The target is an SGNH hydrolase-type esterase domain-containing protein from Jannaschia: MRLLVILLALAACSASGPAREDGMLAIGDSILAWNGDNGIPDVAAARLGLPLRDATVSGARLIEDRPSRTAIGLDIQRQWEANAGRWAWVILDGGGNDLRPVCREDAAIPARDQLIGPDLTGVIPDLIARIRDTGSRAVFVGYYDGAEASPTGFTPCQPHFTVMNERLSRLAARDPGLIFLDAGNVIDPARTDLYDRDLTHPSPEGSRLIGEALAARIAGQ

The starting design is a 94-residue minibinder: SDEEIIQRVREIFREFNRHASELNRLSARERLARYEQILREHLDPESDVYRRASRAVRRVADSNNVLAVFFAFIQLIDLLDGDDDDDDDDDDFL

Predicted structure:
């Protein structure tokens, strides 16, 4: 029984393990996870010729306190903890699923500021600091706007993503080991073909464009 | 046991998550067939958890938002873990 449990645990282990100093780790939500082996991190890693471990999970949050959810990777901080160590690059995103329930309400402001506040403190800077403390470099991929063809469930979040993107840009400006990639500069909302049919997630071409921009930013370091 | 059932539901969630973009591009009929195939691969079809999971995927199979099935499974996991509050709804998420 113990041997079988150990074997099952090893067989069920995915997107976790010791850090790879020559490799890339991706943590975050569905924006990074989308399009399988042709997602944003996959395109970037292929362009750079680096191995990739993709720990991203669609639906994941930066603040998740339900144990049943953290056990299945819906906690982005746990995605990091399960893979913690020195990486060449850690690609991350997050916060959209945290804000989604409140984006139409005034409560979005304190929730957004808890993730990254006007003084550049909060959950995101703390997570980045933990990543950077291992000697890893980091790239935060900011959210882009949904296709302009139709509102989405995230349309009310877009003003808050804009504020977060501005703060992330300032955070990166003071840390040479952190890149902020503004995916809104890559994805034109008028180009519906860059979006999946939900007008929110990237199509394969959308992921390719962002992944190539990500690789170019990394290669220019 | 409850722990074994939770682990199998986690495996189903991971498989849906791994294939999310592919599932999103299928017709509603093809999605439902794929959901049912995955359920049968991980759950005893005579179990209560299978019946609950099957009802959940049928309810959301016509949704244009494939992430609705993740939401349904998150609620199922919460119920099995002793938290049956369904504050999480069918809204889009990332």
């Amino acid at each position: 029984m113990r041997l079988l449990v150990i074997l099952l645990a090893l067989a069920a282990c995915s997107a976790s393990g010791p850090a790879r100093e020559d490799g890339m780790l991706a943590i975050g939500d569905s924006i990074l996870a989308w399009n399988g082996d042709n997602g944003i991190p996959d395109v970037a890693a292929a362009r750079l010729g680096l191995p990739l471990r993709d720990a991203t999970v669609s639906g994941a949050r930066l603040i998740e306190d339900r144990p049943s959810r953290t056990a299945i990777g819906l906690d982005i901080q746990r995605q990091w903890e399960a893979n913690a160590g020195r990486w060449a690059w850690v690609i991350l995103d997050g916060g959209g699923n945290d804000l989604r329930p409140v984006c139409r309400e005034d409560a979005a402001i304190p929730a957004r500021d808890q993730l990254i506040g006007p003084d550049l403190t909060g959950v995101i800077p703390d997570l980045i600091a933990r990543i950077r403390d291992t000697g890893s470099r980091a790239v935060f991929v900011g959210y882009y706007d949904g296709a302009e063809a139709s509102p989405t469930g995230f349309t009310p979040c877009q003003p808050h993503f804009t504020v977060m993107n501005e703060r992330l840009s300032r955070l990166a400006a003071r840390d040479p080991g952190l890149i902020f990639l503004d995916a809104g500069n890559v994805i034109d909302p008028a180009r519906t073909d860059l979006y999946d049919r939900d007008l929110t997630h990237p199509s394969p071409e959308g992921s390719r464009l962002i992944g190539e921009a990500l690789a170019a930013r990394i290669a220019g370091q | 046991s409850d722990e074994e059932i939770i682990q199998r539901v986690r495996e189903i969630f991971r498989e849906f998550n791994r294939h999310a973009s592919e599932l999103n591009r299928l017709s509603a009929r093809e999605r439902l067939a794929r959901y049912e195939q995955i359920l049968r691969e991980h759950l005893d079809p005579e179990s209560d958890v299978y019946r609950r999971a099957s009802r959940a995927v049928r309810r959301v199979a016509d949704s244009n938002n494939v992430l609705a099935v993740f939401f349904a499974f998150i609620q199922l996991i919460d119920l099995l873990d002793g938290d049956d509050d369904d504050d999480d709804d069918d809204d889009d998420f990332l």

The binder's first and fourth helices lie against target W34 and a stretch running from V57 to L74. Its acidic tail ends in L94, which nestles among target I31, Y143 and F154. All structures and binding outcomes here are computed, not measured. Every swap is in the binder, and each mutant is compared with the parent, the best design so far.

## D83E and F93W

Could you say whether D83E with F93W is a favourable change? It is predicted to be neutral, so the parent stays. Position 83 trades a salt bridge with target R66 for hydrogen bonds to target S68. Nearby in the tail, W93 loses the phenylalanine's packing against target G59 and N97, which suggests that packing is dispensable.

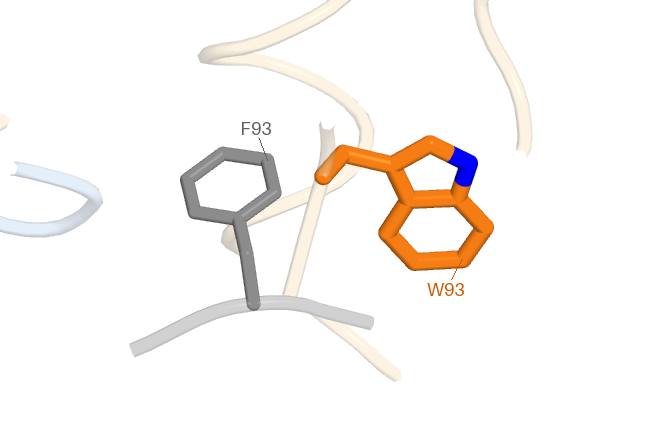
F93W, with the old binder laid onto the new pose and no target residue near enough to draw; close-ups show old side chains gray, new ones orange and target residues blue. Throughout, dashed lines are the polar contacts of just the one model drawn; the description keeps to bonds found in a majority of the models.

## F13W and D92N

If we make F13W and D92N, do we lose affinity? No, predicted affinity holds, though neither swap is kept. In the first helix, W13 still covers target V57, I72 and L74 and adds a hydrogen bond to the S58 backbone. N92 gives up hydrogen bonds to target R100 and G153, so gain and loss may cancel.

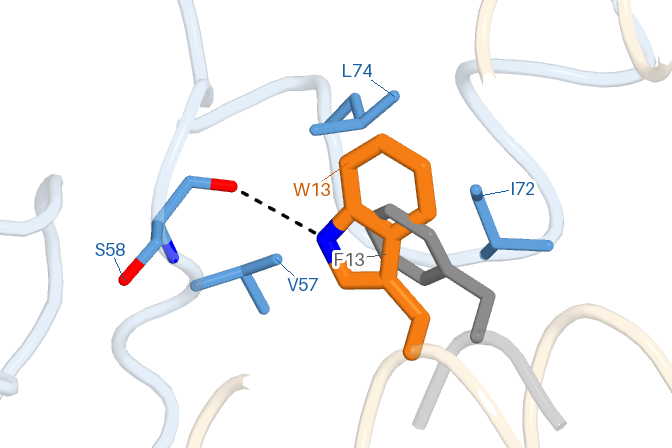
F13W beside target V57, S58, I72 and L74.

## R25V and I77G

Do R25V and I77G help or hurt? They hurt predicted binding badly. Valine cannot reproduce R25's hydrogen bond to target N35 or its salt bridge with D196. Glycine removes the side chain that rested on target S68 and may also loosen the fourth helix. Either swap could be responsible.

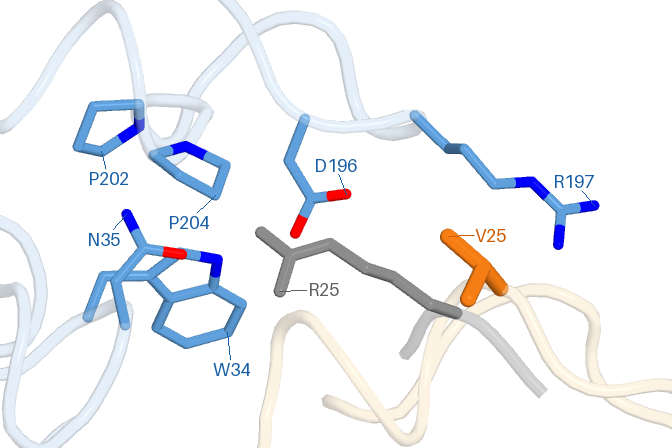
R25V near target W34, N35, D196 and R197.

## S21L, R31Q and F70N

Can you tell me whether S21L, R31Q and F70N affect binding? They seem to: predicted binding weakens sharply, and no reliable pose emerges. In the parent, S21 sits against target W34 and N35, R31 lies near the like-charged target R197, and F70 rests on target S58. Crowding at 21 or losing the ring at 70 might outweigh any relief from repulsion.

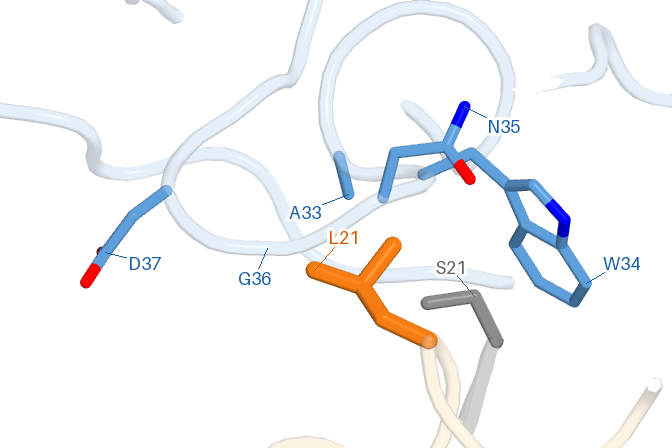
S21L laid onto the parent's pose, beside target W34, N35 and G36.

## F13Y and D91G

Would F13Y and D91G be worth keeping? Not especially; predicted binding barely changes. Y13 keeps target V57 and gains a hydrogen bond to the S58 backbone, but lets go of I72 and L74. Tail position 91 has no lasting contact either way.

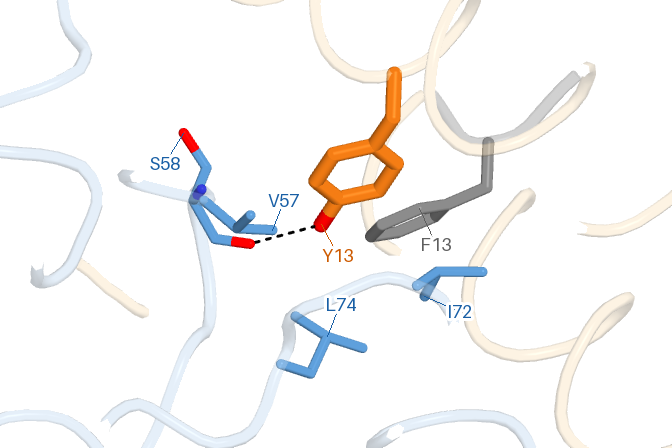
F13Y with target V57, S58, I72 and L74.

## A20N, R31E and D78Y

Is the set A20N, R31E and D78Y favourable? No, it is strongly unfavourable in the prediction, which finds no trustworthy pose. Tyrosine cannot replace D78's salt bridges with target R66 and R69, and asparagine may crowd target W34 where A20 fitted. Any benefit from reversing the charge near target R197 is hidden.

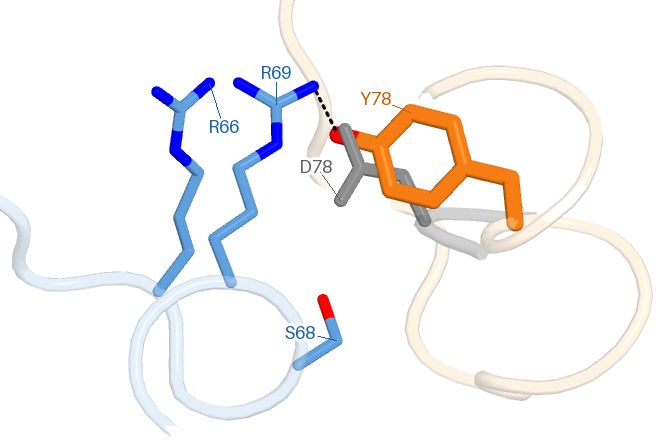
D78Y with target R66, S68 and R69.

## I6L, S21A and D62G

Do we lose affinity with I6L, S21A and D62G? No, we gain predicted affinity, and this mutant becomes the parent. L6 reaches target S68 and I72, which I6 did not steadily touch. A21 only brushes target W34 and N35, losing the serine's hydrogen bond, and loop position 62 stays out of contact. The pose shifts and R25 loses its salt bridge with target D196. The added nonpolar contact is a plausible cause, but it is not tested alone.

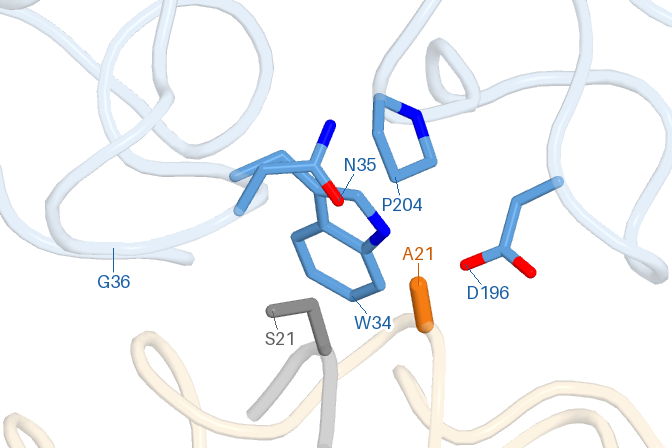
S21A near target W34, N35 and D196.

## A20S and F70Y

Does pairing A20S with F70Y help or hurt? It hurts predicted binding. S20 stays on target W34 and adds a hydrogen bond to the N35 backbone. In the shifted pose, Y70 keeps target S58 but loses W34, which F70 touches in this parent. The new polar bond apparently cannot repay the lost ring packing.

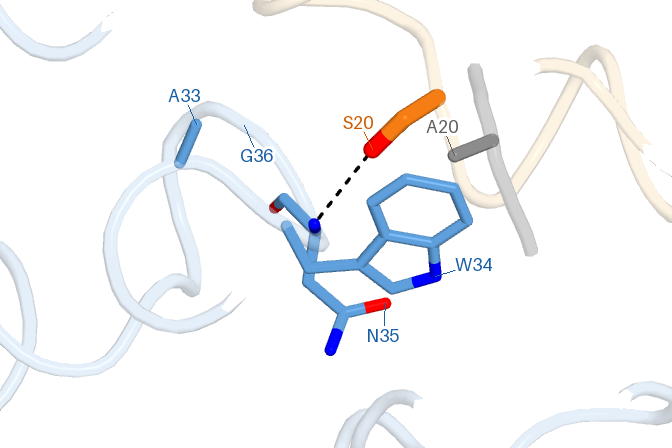
A20S beside target A33, W34 and N35.

## L6Q, R25K and L80Q

Do L6Q, R25K and L80Q affect how the binder binds? They appear to: modelled binding is much weaker. Polar Q6 only grazes target A71 and I72, where leucine packed against S68 and I72. Positions 25 and 80 have little contact before or after. The pose also moves, breaking D78's salt bridge with target R66.

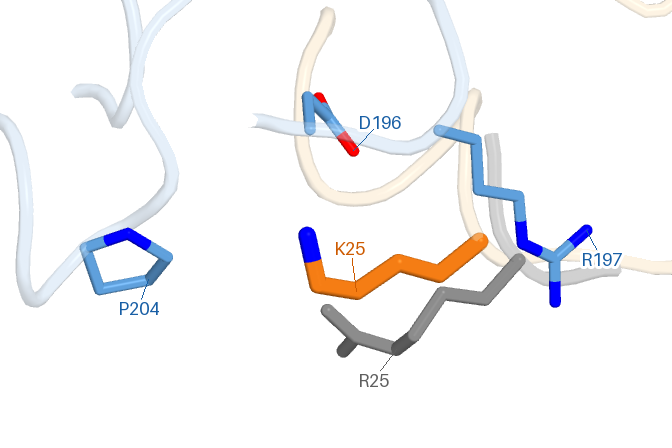
R25K near target D196, R197 and P204.

## Q7W, N64S and F70W

If Q7W, N64S and F70W were adopted, would they be worth keeping? No, predicted binding declines. Positions 7 and 64 remain marginal. W70 hydrogen-bonds to the target S58 backbone but, like tyrosine, loses W34. As the pose shifts, L67 also leaves target H201. Phenylalanine seems the better fit at 70, although it is never swapped alone.

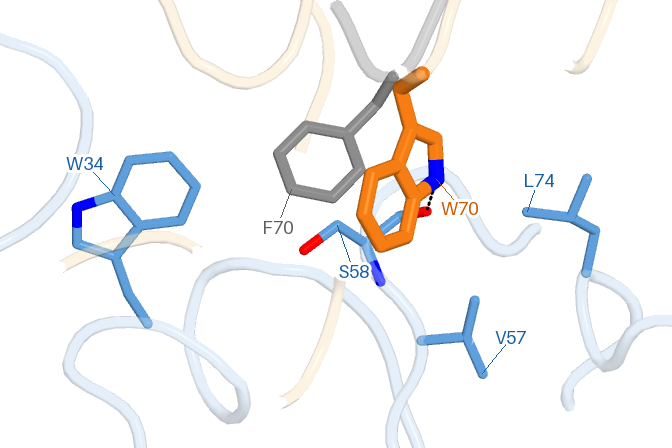
F70W with target W34, V57, S58 and L74.

## N24Q and V66Y

Could you say whether N24Q with V66Y is favourable? Yes, predicted binding improves, giving a new parent. Q24, at the end of the first helix, keeps the asparagine's bonds to target D196 and R197 and adds hydrogen bonds to the R197 and D198 backbone. Y66 loses the valine's steady contact with target W34 as the pose adjusts. Glutamine's extra reach is the likelier explanation, though the two are not separated.

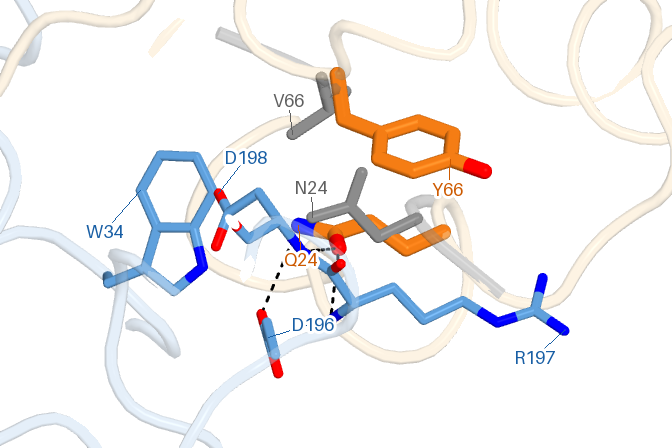
N24Q and V66Y with target W34, D196, R197 and D198.

## D85S and F93L

If we make D85S and F93L, does affinity fall? No, predicted affinity is about the same, and the parent stays. D85 was only skimming target R66, and S85 makes no steady contact. L93 preserves both the packing on target G59 and the backbone hydrogen bond to H201, so the ring appears unnecessary.

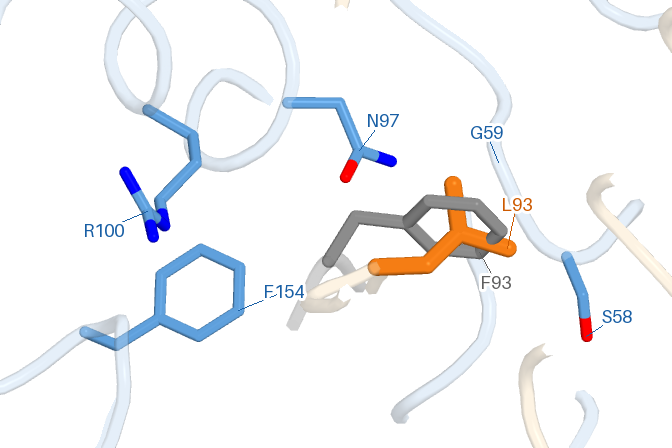
F93L near target G59, N97 and F154.

## F13Y, D85S and F93L

Does combining F13Y, D85S and F93L help or hurt? It hurts greatly in the prediction. The last two were neutral on this same parent, which implicates F13Y in this setting. Y13 again bonds to the target S58 backbone and adds contact with L74, but the pose shifts. L6 leaves target S68, N17 leaves target A33 and N35, and L93 leaves target G59. Since tyrosine was tolerated earlier, its cost probably depends on the surrounding interface.

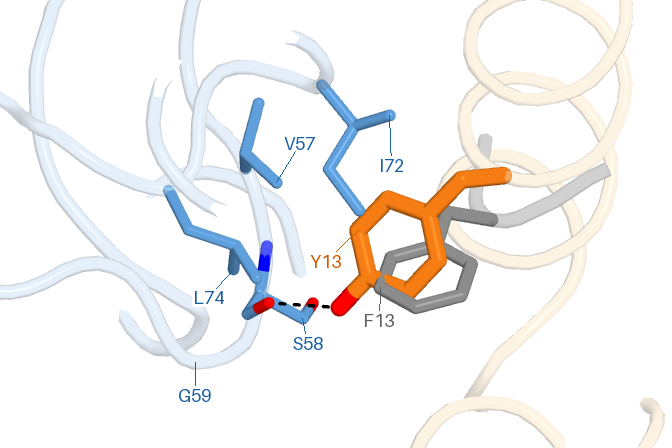
F13Y among target V57, S58, G59 and L74.

## V49F, L67F and F93L

Can you tell me whether V49F, L67F and F93L affect binding? They seem to: predicted binding improves, and all three pass to the new parent. F67 keeps the leucine's contacts with target W34 and H201 and extends to S30, perhaps filling that space better. Position 49, in the third helix, has no steady target contact, and L93 now touches the target only lightly. L67F is the natural candidate, without being isolated.

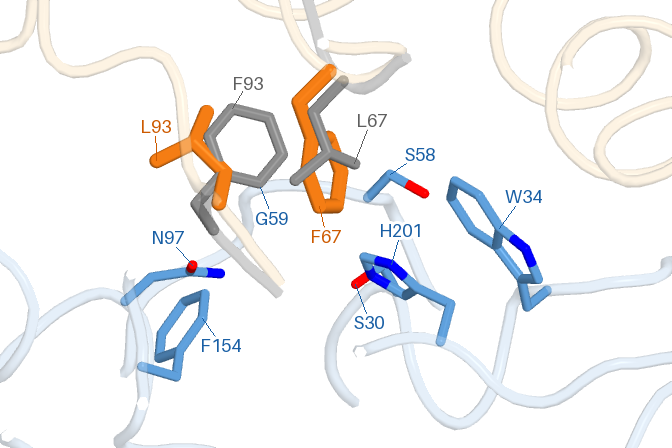
L67F and F93L with target S30, W34, N97, F154 and H201.

## F13Y, I77A and D83V

Would F13Y, I77A and D83V be worth adopting? No, predicted binding drops steeply. Y13 once more bonds to the target S58 backbone, while N17 loses its packing on target A33 and W34. A77 keeps target S68 but cannot reach R69 and I72 as isoleucine did, and V83 forfeits the salt bridge with target R66. All three may contribute.

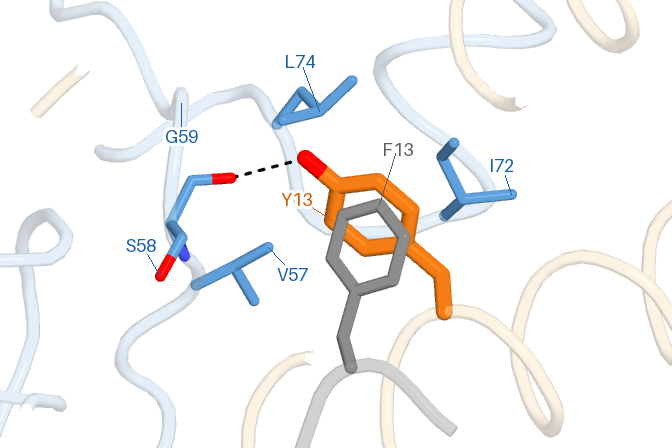
F13Y against target V57, S58, I72 and L74.

## What this target wants

The best design carries I6L, S21A, N24Q, V49F, D62G, V66Y, L67F and F93L, and is predicted to bind far better than the start, with a confidently modelled interface: SDEEILQRVREIFREFNRHAAELQRLSARERLARYEQILREHLDPESDFYRRASRAVRRVAGSNNYFAVFFAFIQLIDLLDGDDDDDDDDDDLL

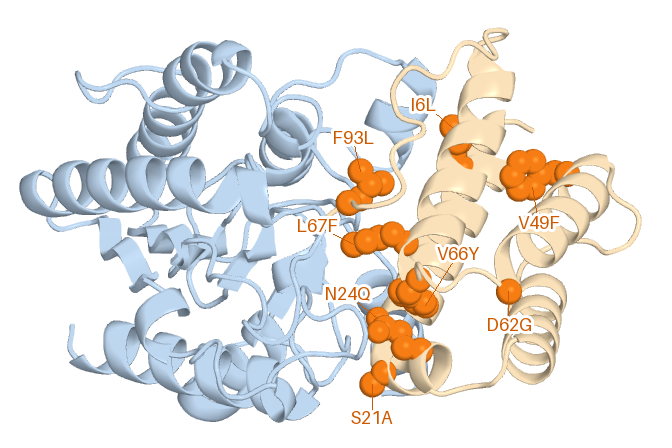
The final complex, with the target pale blue, the binder pale orange and the changed side chains as orange spheres.

The predictions favour nonpolar cover for two target patches, though most evidence comes from grouped swaps. Around target W34, they favour a small A20 and phenylalanines at 67 and 70, with a small A21 nearby; Y66 also packs on W34 in the final model. Around target I72, they favour L6, F13 and I77. L94, never varied, anchors the tail among target I31, Y143 and F154.

The favoured polar groups have definite partners. Q24 reaches the target's D196–D198 loop, D78 pairs with target R66 and R69, and D83 pairs with target R66. Positions 85, 91 and 93 appear more forgiving.

The predictions argue against shrinking 77, making 6 polar, crowding 20 or 21, removing the acid at 78, replacing F70, or placing tyrosine at 13 in the improved interface. An extra hydrogen bond is no guarantee of better predicted binding, especially when existing packing is lost.